Student: A lone tryptophan sits on a helix of our target, subunit IIA of a PTS lactose/cellobiose transporter from Entomoplasmatales. What makes a good nanobody against this protein?

Target: MEKVSTIDISMQLIGISGDSKATALVAIKKAKSGDFDKAWELCNTAKEKLTEVHKIHAEIIQTEAAGKNYDINTLYIHAQDHFTSAMIINDLAENIIELYELNKK

Starting nanobody, numbered sequentially rather than by an antibody scheme: QVQLQESGGGLVQAGGSLRLSCAASGGIFGINGMGWFRQAPGKEREFVAASKWNGGSTYYADSVRGRFTISRDNAKNTVYLEMNSLKPEDTAVYYCAARNRGLADADDLSKWDFWGQGTQVTVSS

Predicted complex (target, then binder):
């Protein structure tokens, strides 16, 4: 039985999630150095990139709901790990930036 | 572009209640906070309440704490202001606002990036 390939989806998830994660980490560094305008700009950019990842996930859910099966392999699982870590880093980045901002004098 | 639309204003007797709504549309992924300000005739616009977009943190001006509640429904991209025990002094145009940053200095007008057109609330004695 033919399965839906996950190579393209996995590469998209890894690439976009990695970019979002890196951007969020730079945002935290800007907050640490006191550049809060840039920190929030980068944080919001990282969040926008993550919206693209959520679109990919919605398509996966729709395809599986329609009865088609994705080829689940090590690369695909690795890609999901990148997505999960990007979500966590984005959530933490918002809070870490705010903590730096609240503690400024 | 983020667009904000308020609704729910009107005339109410002192001691009464109203619920204001503010629906956000457009590029909402950049919003980190939403809030309410008000402006009475002849006065400067002043902070009322604010809430983080993705969290439960809320802040209130002293004049409304205990009487007003800010809440949100992320599925509808909407923030609410439930106003109870209304006083004639609460009469004002109420403005919804949104910002691209967390709620540090939420009472500073210059830290808010997007504004609605306002809805009139009138509290009769």
């Amino acid at each position: 039985m033919e399965k839906v390939s996950t190579i393209d989806i996995s590469m998209q998830l890894i690439g976009i999630s990695g970019d979002s994660k890196a951007t969020a980490l730079v945002a935290i560094k800007k907050a640490k150095s006191g550049d809060f305008d840039k920190a929030w700009e980068l944080c919001n950019t990282a969040k926008e990139k993550l919206t693209e990842v959520h679109k990919i996930h919605a398509e996966i859910i729709q395809t599986e709901a329609a009865g088609k099966n994705y080829d689940i392999n090590t690369l695909y699982i690795h890609a999901q790990d990148h997505f999960t870590s990007a979500m966590i880093i984005n959530d933490l980045a918002e809070n870490i930036i705010e903590l730096y901002e609240l503690n400024k004098k | 572009q983020v667009q904000l639309q308020e609704s729910g204003g009107g005339l109410v007797q002192a001691g009464g209640s109203l619920r204001l709504s503010c629906a956000a549309s457009g590029g909402i992924f950049g919003i980190n906070g939403m809030g309410w300000f008000r402006q009475a005739p002849g006065k400067e616009r002043e902070f009322v309440a604010a809430s983080k977009w993705n969290g439960g943190s809320t802040y209130y001006a002293d004049s409304v704490r205990g009487r007003f509640t800010i809440s949100r429904d992320n599925a509808k991209n909407t923030v609410y202001l439930e106003m109870n025990s209304l006083k004639p002094e609460d009469t004002a145009v109420y403005y919804c606002a949104a910002r691209n940053r967390g709620l540090a200095d939420a009472d500073d007008l210059s830290k808010w990036d997007f504004w609605g057109q306002g809805t009139q609330v009138t509290v009769s004695s």

Tutor: Take the substitutions step by step, comparing each variant with the baseline, the best design so far. Every structure and effect here is predicted, and none rests on binding measurements.

Student: What does Asn54Asp + Leu103Thr do, in the binder's CDR2 and CDR3?

Tutor: The starting design has no reliable pose, so the old contacts are unknown. Predicted affinity falls. The variant is equally hard to place, and neither substitution can be singled out.

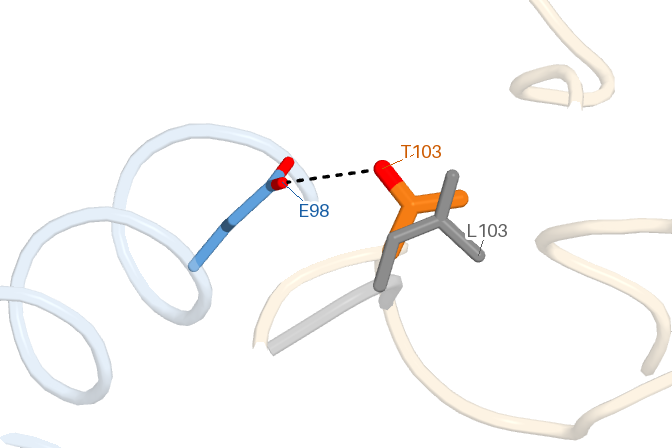
Leu103Thr near target Glu98, with the old side chain gray, the new one orange and target residues blue. Here and below, any dashes link polar atoms that lie close in one sampled model; the text follows the consensus of the predictions, so the two can differ.

Student: And Phe29Leu, in CDR1?

Tutor: The phenylalanine's contacts are likewise unknown. Predicted binding is essentially unchanged. Leucine rests against the target's Glu48, but the starting design remains the baseline.

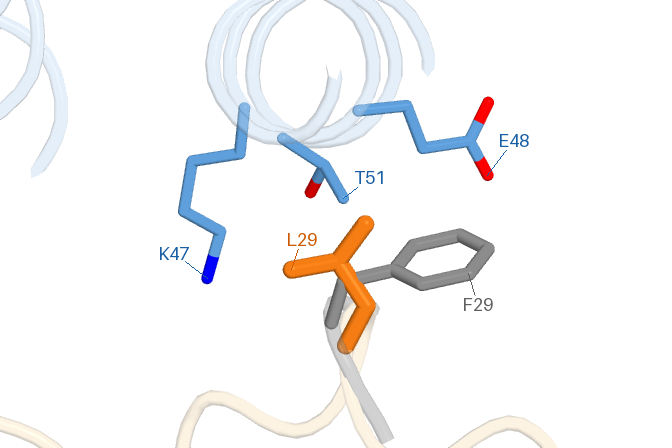
Phe29Leu with target Lys47, Glu48 and Thr51.

Student: What about Gly30Leu + Lys52Arg, in CDR1 and CDR2?

Tutor: Neither old residue has assignable contacts. The pair is predicted to improve binding and becomes the baseline. Leu30 makes no consistent contact, while Arg52 forms salt bridges with the target's Glu94 and Glu98 and packs against the latter. Arginine's broad charged tip may suit neighboring carboxylates, though this step cannot separate the two substitutions.

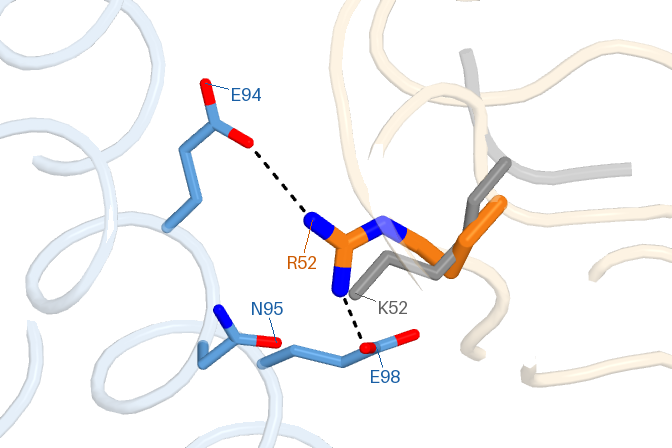
Lys52Arg with target Glu94, Asn95 and Glu98.

Student: How does Arg101Phe fare in CDR3?

Tutor: The binder's Arg101 forms salt bridges with the target's Asp37 and Glu101 and lies against that tryptophan, Trp40. The modelled interaction gets much weaker, with no dependable pose. An aromatic ring could pack on tryptophan, but cannot pair with either acid.

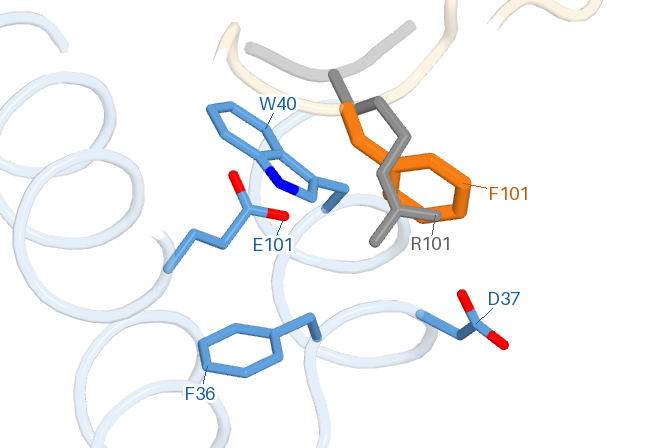
Arg101Phe with target Phe36, Asp37, Trp40 and Glu101.

Student: Then what about Arg101Lys?

Tutor: It replaces the same bridging arginine while keeping the charge. Predicted affinity falls. Lysine still touches Trp40, but both salt bridges disappear, suggesting that arginine's reach and shape matter too.

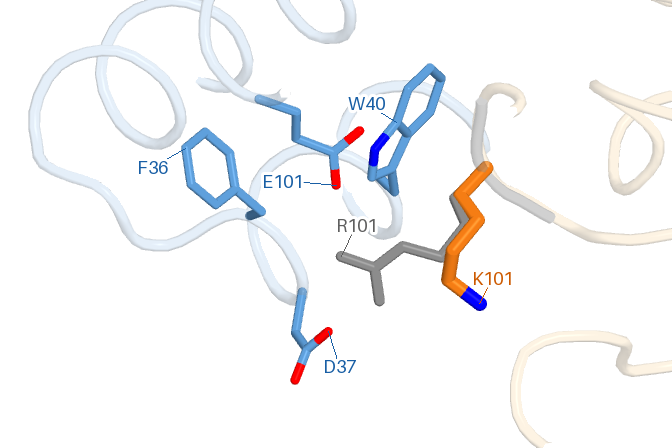
Arg101Lys with target Phe36, Asp37, Trp40 and Glu101.

Student: What happens with Phe29Val + Ala104His?

Tutor: Phe29 packs against the target's Glu48 and hydrogen-bonds to Lys47 through its backbone; Ala104, in CDR3, touches the target's Glu101. The pair is predicted to destabilize the complex, and the pose becomes uncertain. Lost packing at 29 or crowding at 104 could be responsible.

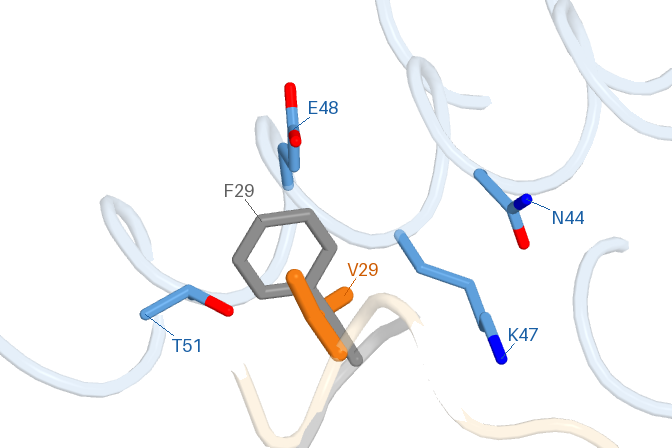
Phe29Val with target Asn44, Lys47, Glu48 and Thr51.

Student: And Leu103His?

Tutor: The binder's Leu103 makes a backbone hydrogen bond to the target's Glu98. This substitution is predicted to impair binding severely, leaving no trustworthy pose. Histidine has the same backbone, so that contact alone doesn't explain it; leucine may help shape the loop.

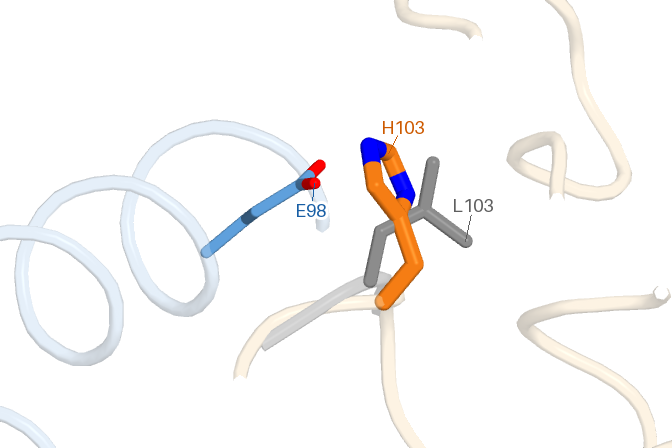
Leu103His with target Glu98.

Student: What does Arg101Gln do?

Tutor: Again it replaces the arginine linking the target's Asp37, Trp40 and Glu101. Predicted affinity falls sharply, and the binder cannot be placed reliably. Neutral glutamine can donate hydrogen bonds, but apparently these cannot stand in for salt bridges.

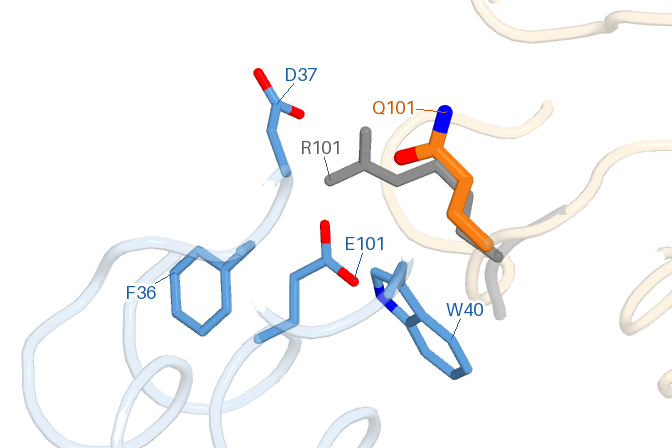
Arg101Gln laid onto the earlier design's pose, with target Phe36, Asp37, Trp40 and Glu101.

Student: What about Leu109Pro, later in CDR3?

Tutor: Leu109 has no lasting contact with the target. The modelled interaction stays about as strong, and the baseline stands. Proline makes no lasting contact either, though the binder's Phe29 gains packing on the target's Lys47. Position 109 seems to lie outside the interface.

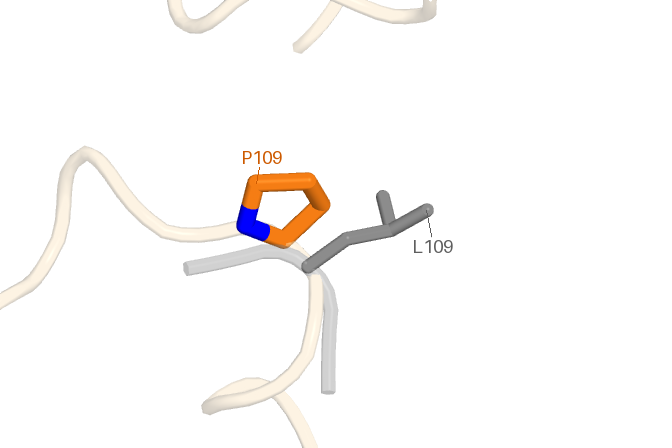
Leu109Pro, with no target residue close enough to draw.

Student: And Asp105Trp?

Tutor: The binder's Asp105, in CDR3, packs and forms a salt bridge with the target's terminal Lys105. The substitution is predicted to diminish binding. Tryptophan touches the target's Glu101 and Lys105, and the binder's Ile31 gains a backbone hydrogen bond to Lys47, but these apparently don't repay the lost charge pair.

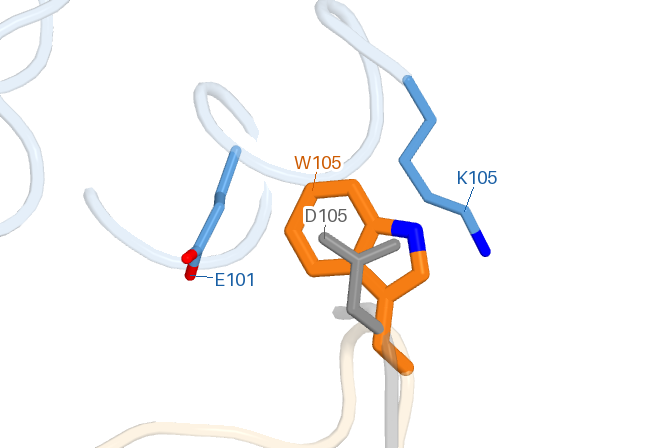
Asp105Trp with target Glu101 and Lys105.

Student: How about Asn100Lys?

Tutor: Asn100, in CDR3, only grazes the target's Trp40 and Asn44. The modelled interaction gets stronger, so lysine joins the baseline. Its backbone hydrogen-bonds to Asn44. No salt bridge appears, so the benefit may come from loop positioning or general attraction to an acidic surface.

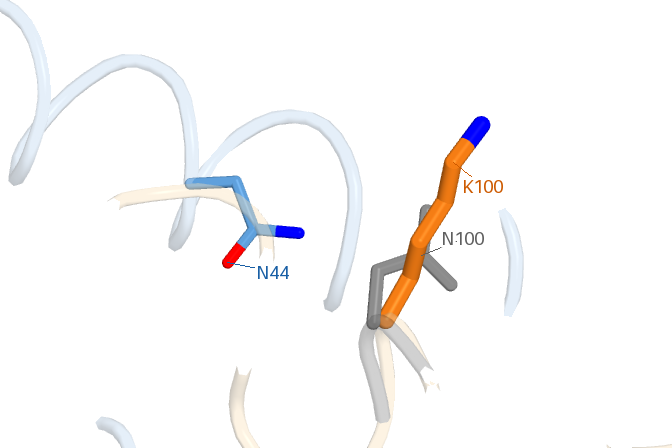
Asn100Lys with target Asn44.

Student: What if position 52 reverts, with Arg52Lys?

Tutor: Arg52 bridges the target's Glu94 and Glu98. Reversion is predicted to destabilize the complex greatly. Lysine keeps the packing and salt bridge with Glu98 but misses Glu94, and the binder's Ala104 loses contact with the target's Leu102. This isolates arginine's value, which plausibly lies in engaging both acids.

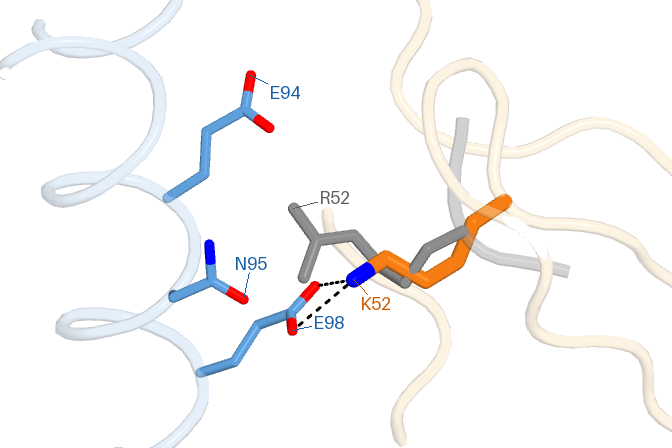
Arg52Lys with target Glu94, Asn95 and Glu98.

Student: And Leu103Asn?

Tutor: The leucine's contact is still its backbone bond to the target's Glu98. Predicted affinity drops steeply, with no reliable pose. Asparagine, histidine and, in a pair, threonine are all more polar, and all fare worse. Perhaps a hydrophobic side chain holds this backbone in place.

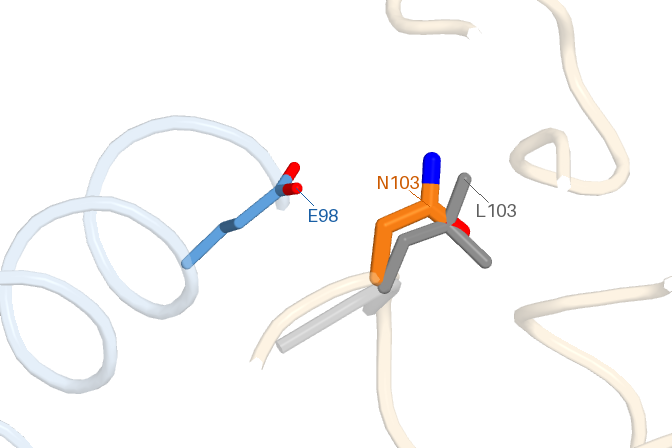
Leu103Asn with target Glu98.

Student: What does Asn32Arg do in CDR1?

Tutor: Asn32 packs against the target's Trp40 and hydrogen-bonds to Asn44 and Lys47. The substitution is predicted to boost binding and is carried forward. Arginine keeps the Trp40 and Asn44 contacts and adds packing and a salt bridge with Glu94, while the binder's Leu30 settles against Asn44, Lys47 and Glu48. These gains seem to outweigh trading the Lys47 hydrogen bond for two positive charges close together.

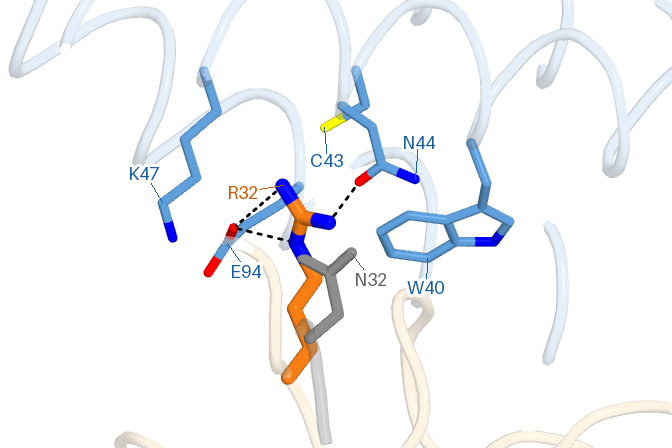
Asn32Arg with target Trp40, Cys43, Asn44, Lys47 and Glu94.

Student: What about Phe29Pro + Arg32Leu?

Tutor: Phe29 holds the target's Lys47 and Glu48, while Arg32 engages Trp40, Asn44 and Glu94. The modelled interaction gets weaker. Pro29 has no persistent contact, and Leu32 retains only packing on Trp40 and Glu94. Either loss could matter, despite a new salt bridge from the binder's Lys111 to the target's Asp37.

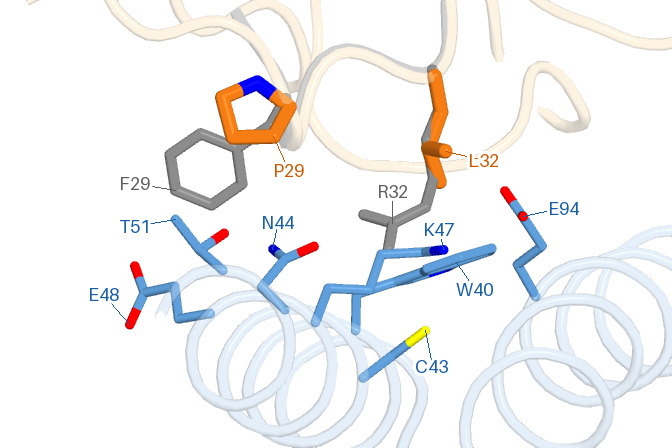
Phe29Pro + Arg32Leu with target Trp40, Cys43, Asn44, Lys47, Glu48, Thr51 and Glu94.

Student: And Arg101Trp + Gly102Leu?

Tutor: Arg101 has its two salt bridges and Trp40 packing; the binder's Gly102 just brushes the target's Trp40 and Glu98. Together they are predicted to impair binding heavily, and no clear pose remains. Losing arginine fits the earlier steps, though leucine might also crowd the interface.

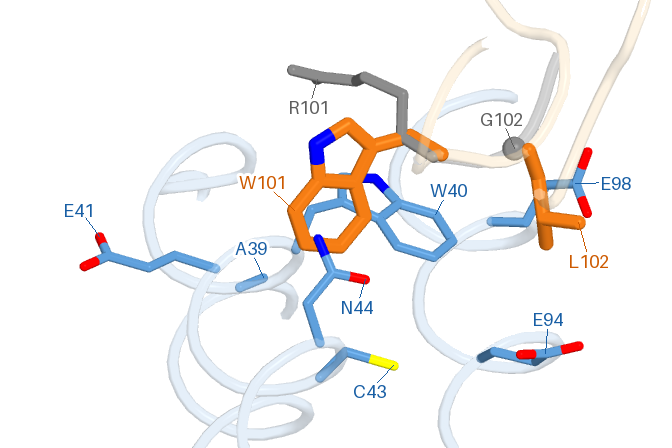
Arg101Trp + Gly102Leu laid onto the earlier design's pose, with target Ala39, Trp40, Glu41, Cys43, Asn44, Glu94 and Glu98.

Student: What does Arg52Glu do?

Tutor: It reverses the charge that pairs with the target's Glu94 and Glu98. Predicted affinity falls. Glutamate makes no stable contact, probably repelled by those acids, and the binder's Leu103 loses its backbone bond to Glu98. The contacts don't explain why lysine fares worse still.

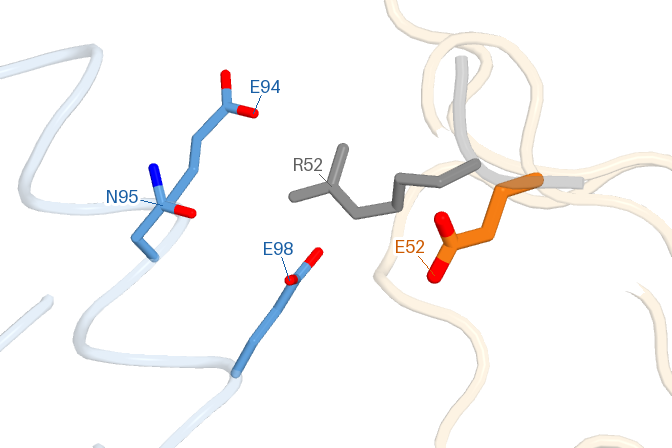
Arg52Glu with target Glu94, Asn95 and Glu98.

Student: Which design comes out best?

Tutor: The one carrying Gly30Leu + Asn32Arg + Lys52Arg + Asn100Lys. Its predicted binding is far stronger than the starting design's, though confidence in the interface is only moderate.

Final nanobody: QVQLQESGGGLVQAGGSLRLSCAASGGIFLIRGMGWFRQAPGKEREFVAASRWNGGSTYYADSVRGRFTISRDNAKNTVYLEMNSLKPEDTAVYYCAARKRGLADADDLSKWDFWGQGTQVTVSS

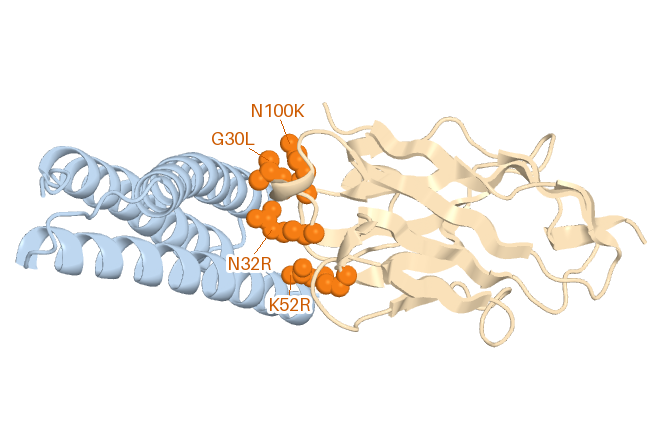
The final complex, with the target pale blue, the binder pale orange and side chains that differ from the start as orange spheres.

Student: So what does this target want from a binder?

Tutor: The predictions favor arginines facing its acidic helical surface. Binder Arg101 spans the target's Asp37 and Glu101 while lying on Trp40, Arg52 spans Glu94 and Glu98, and Arg32 joins Trp40, Asn44 and Glu94.

Around these, they favor the binder's Lys100 and Leu103, whose backbones bond to the target's Asn44 and Glu98, and an aspartate at 105 opposite the terminal lysine. Binder Phe29 and Leu30 cover the target's Lys47 and Glu48, and Ala104 touches its Glu101 and Leu102, though the evidence for those side chains comes mostly from paired substitutions.

They argue against replacing the arginines at binder positions 52 and 101, even with lysine, against polar side chains at 103, and against trading the charge pair at 105 for aromatic bulk.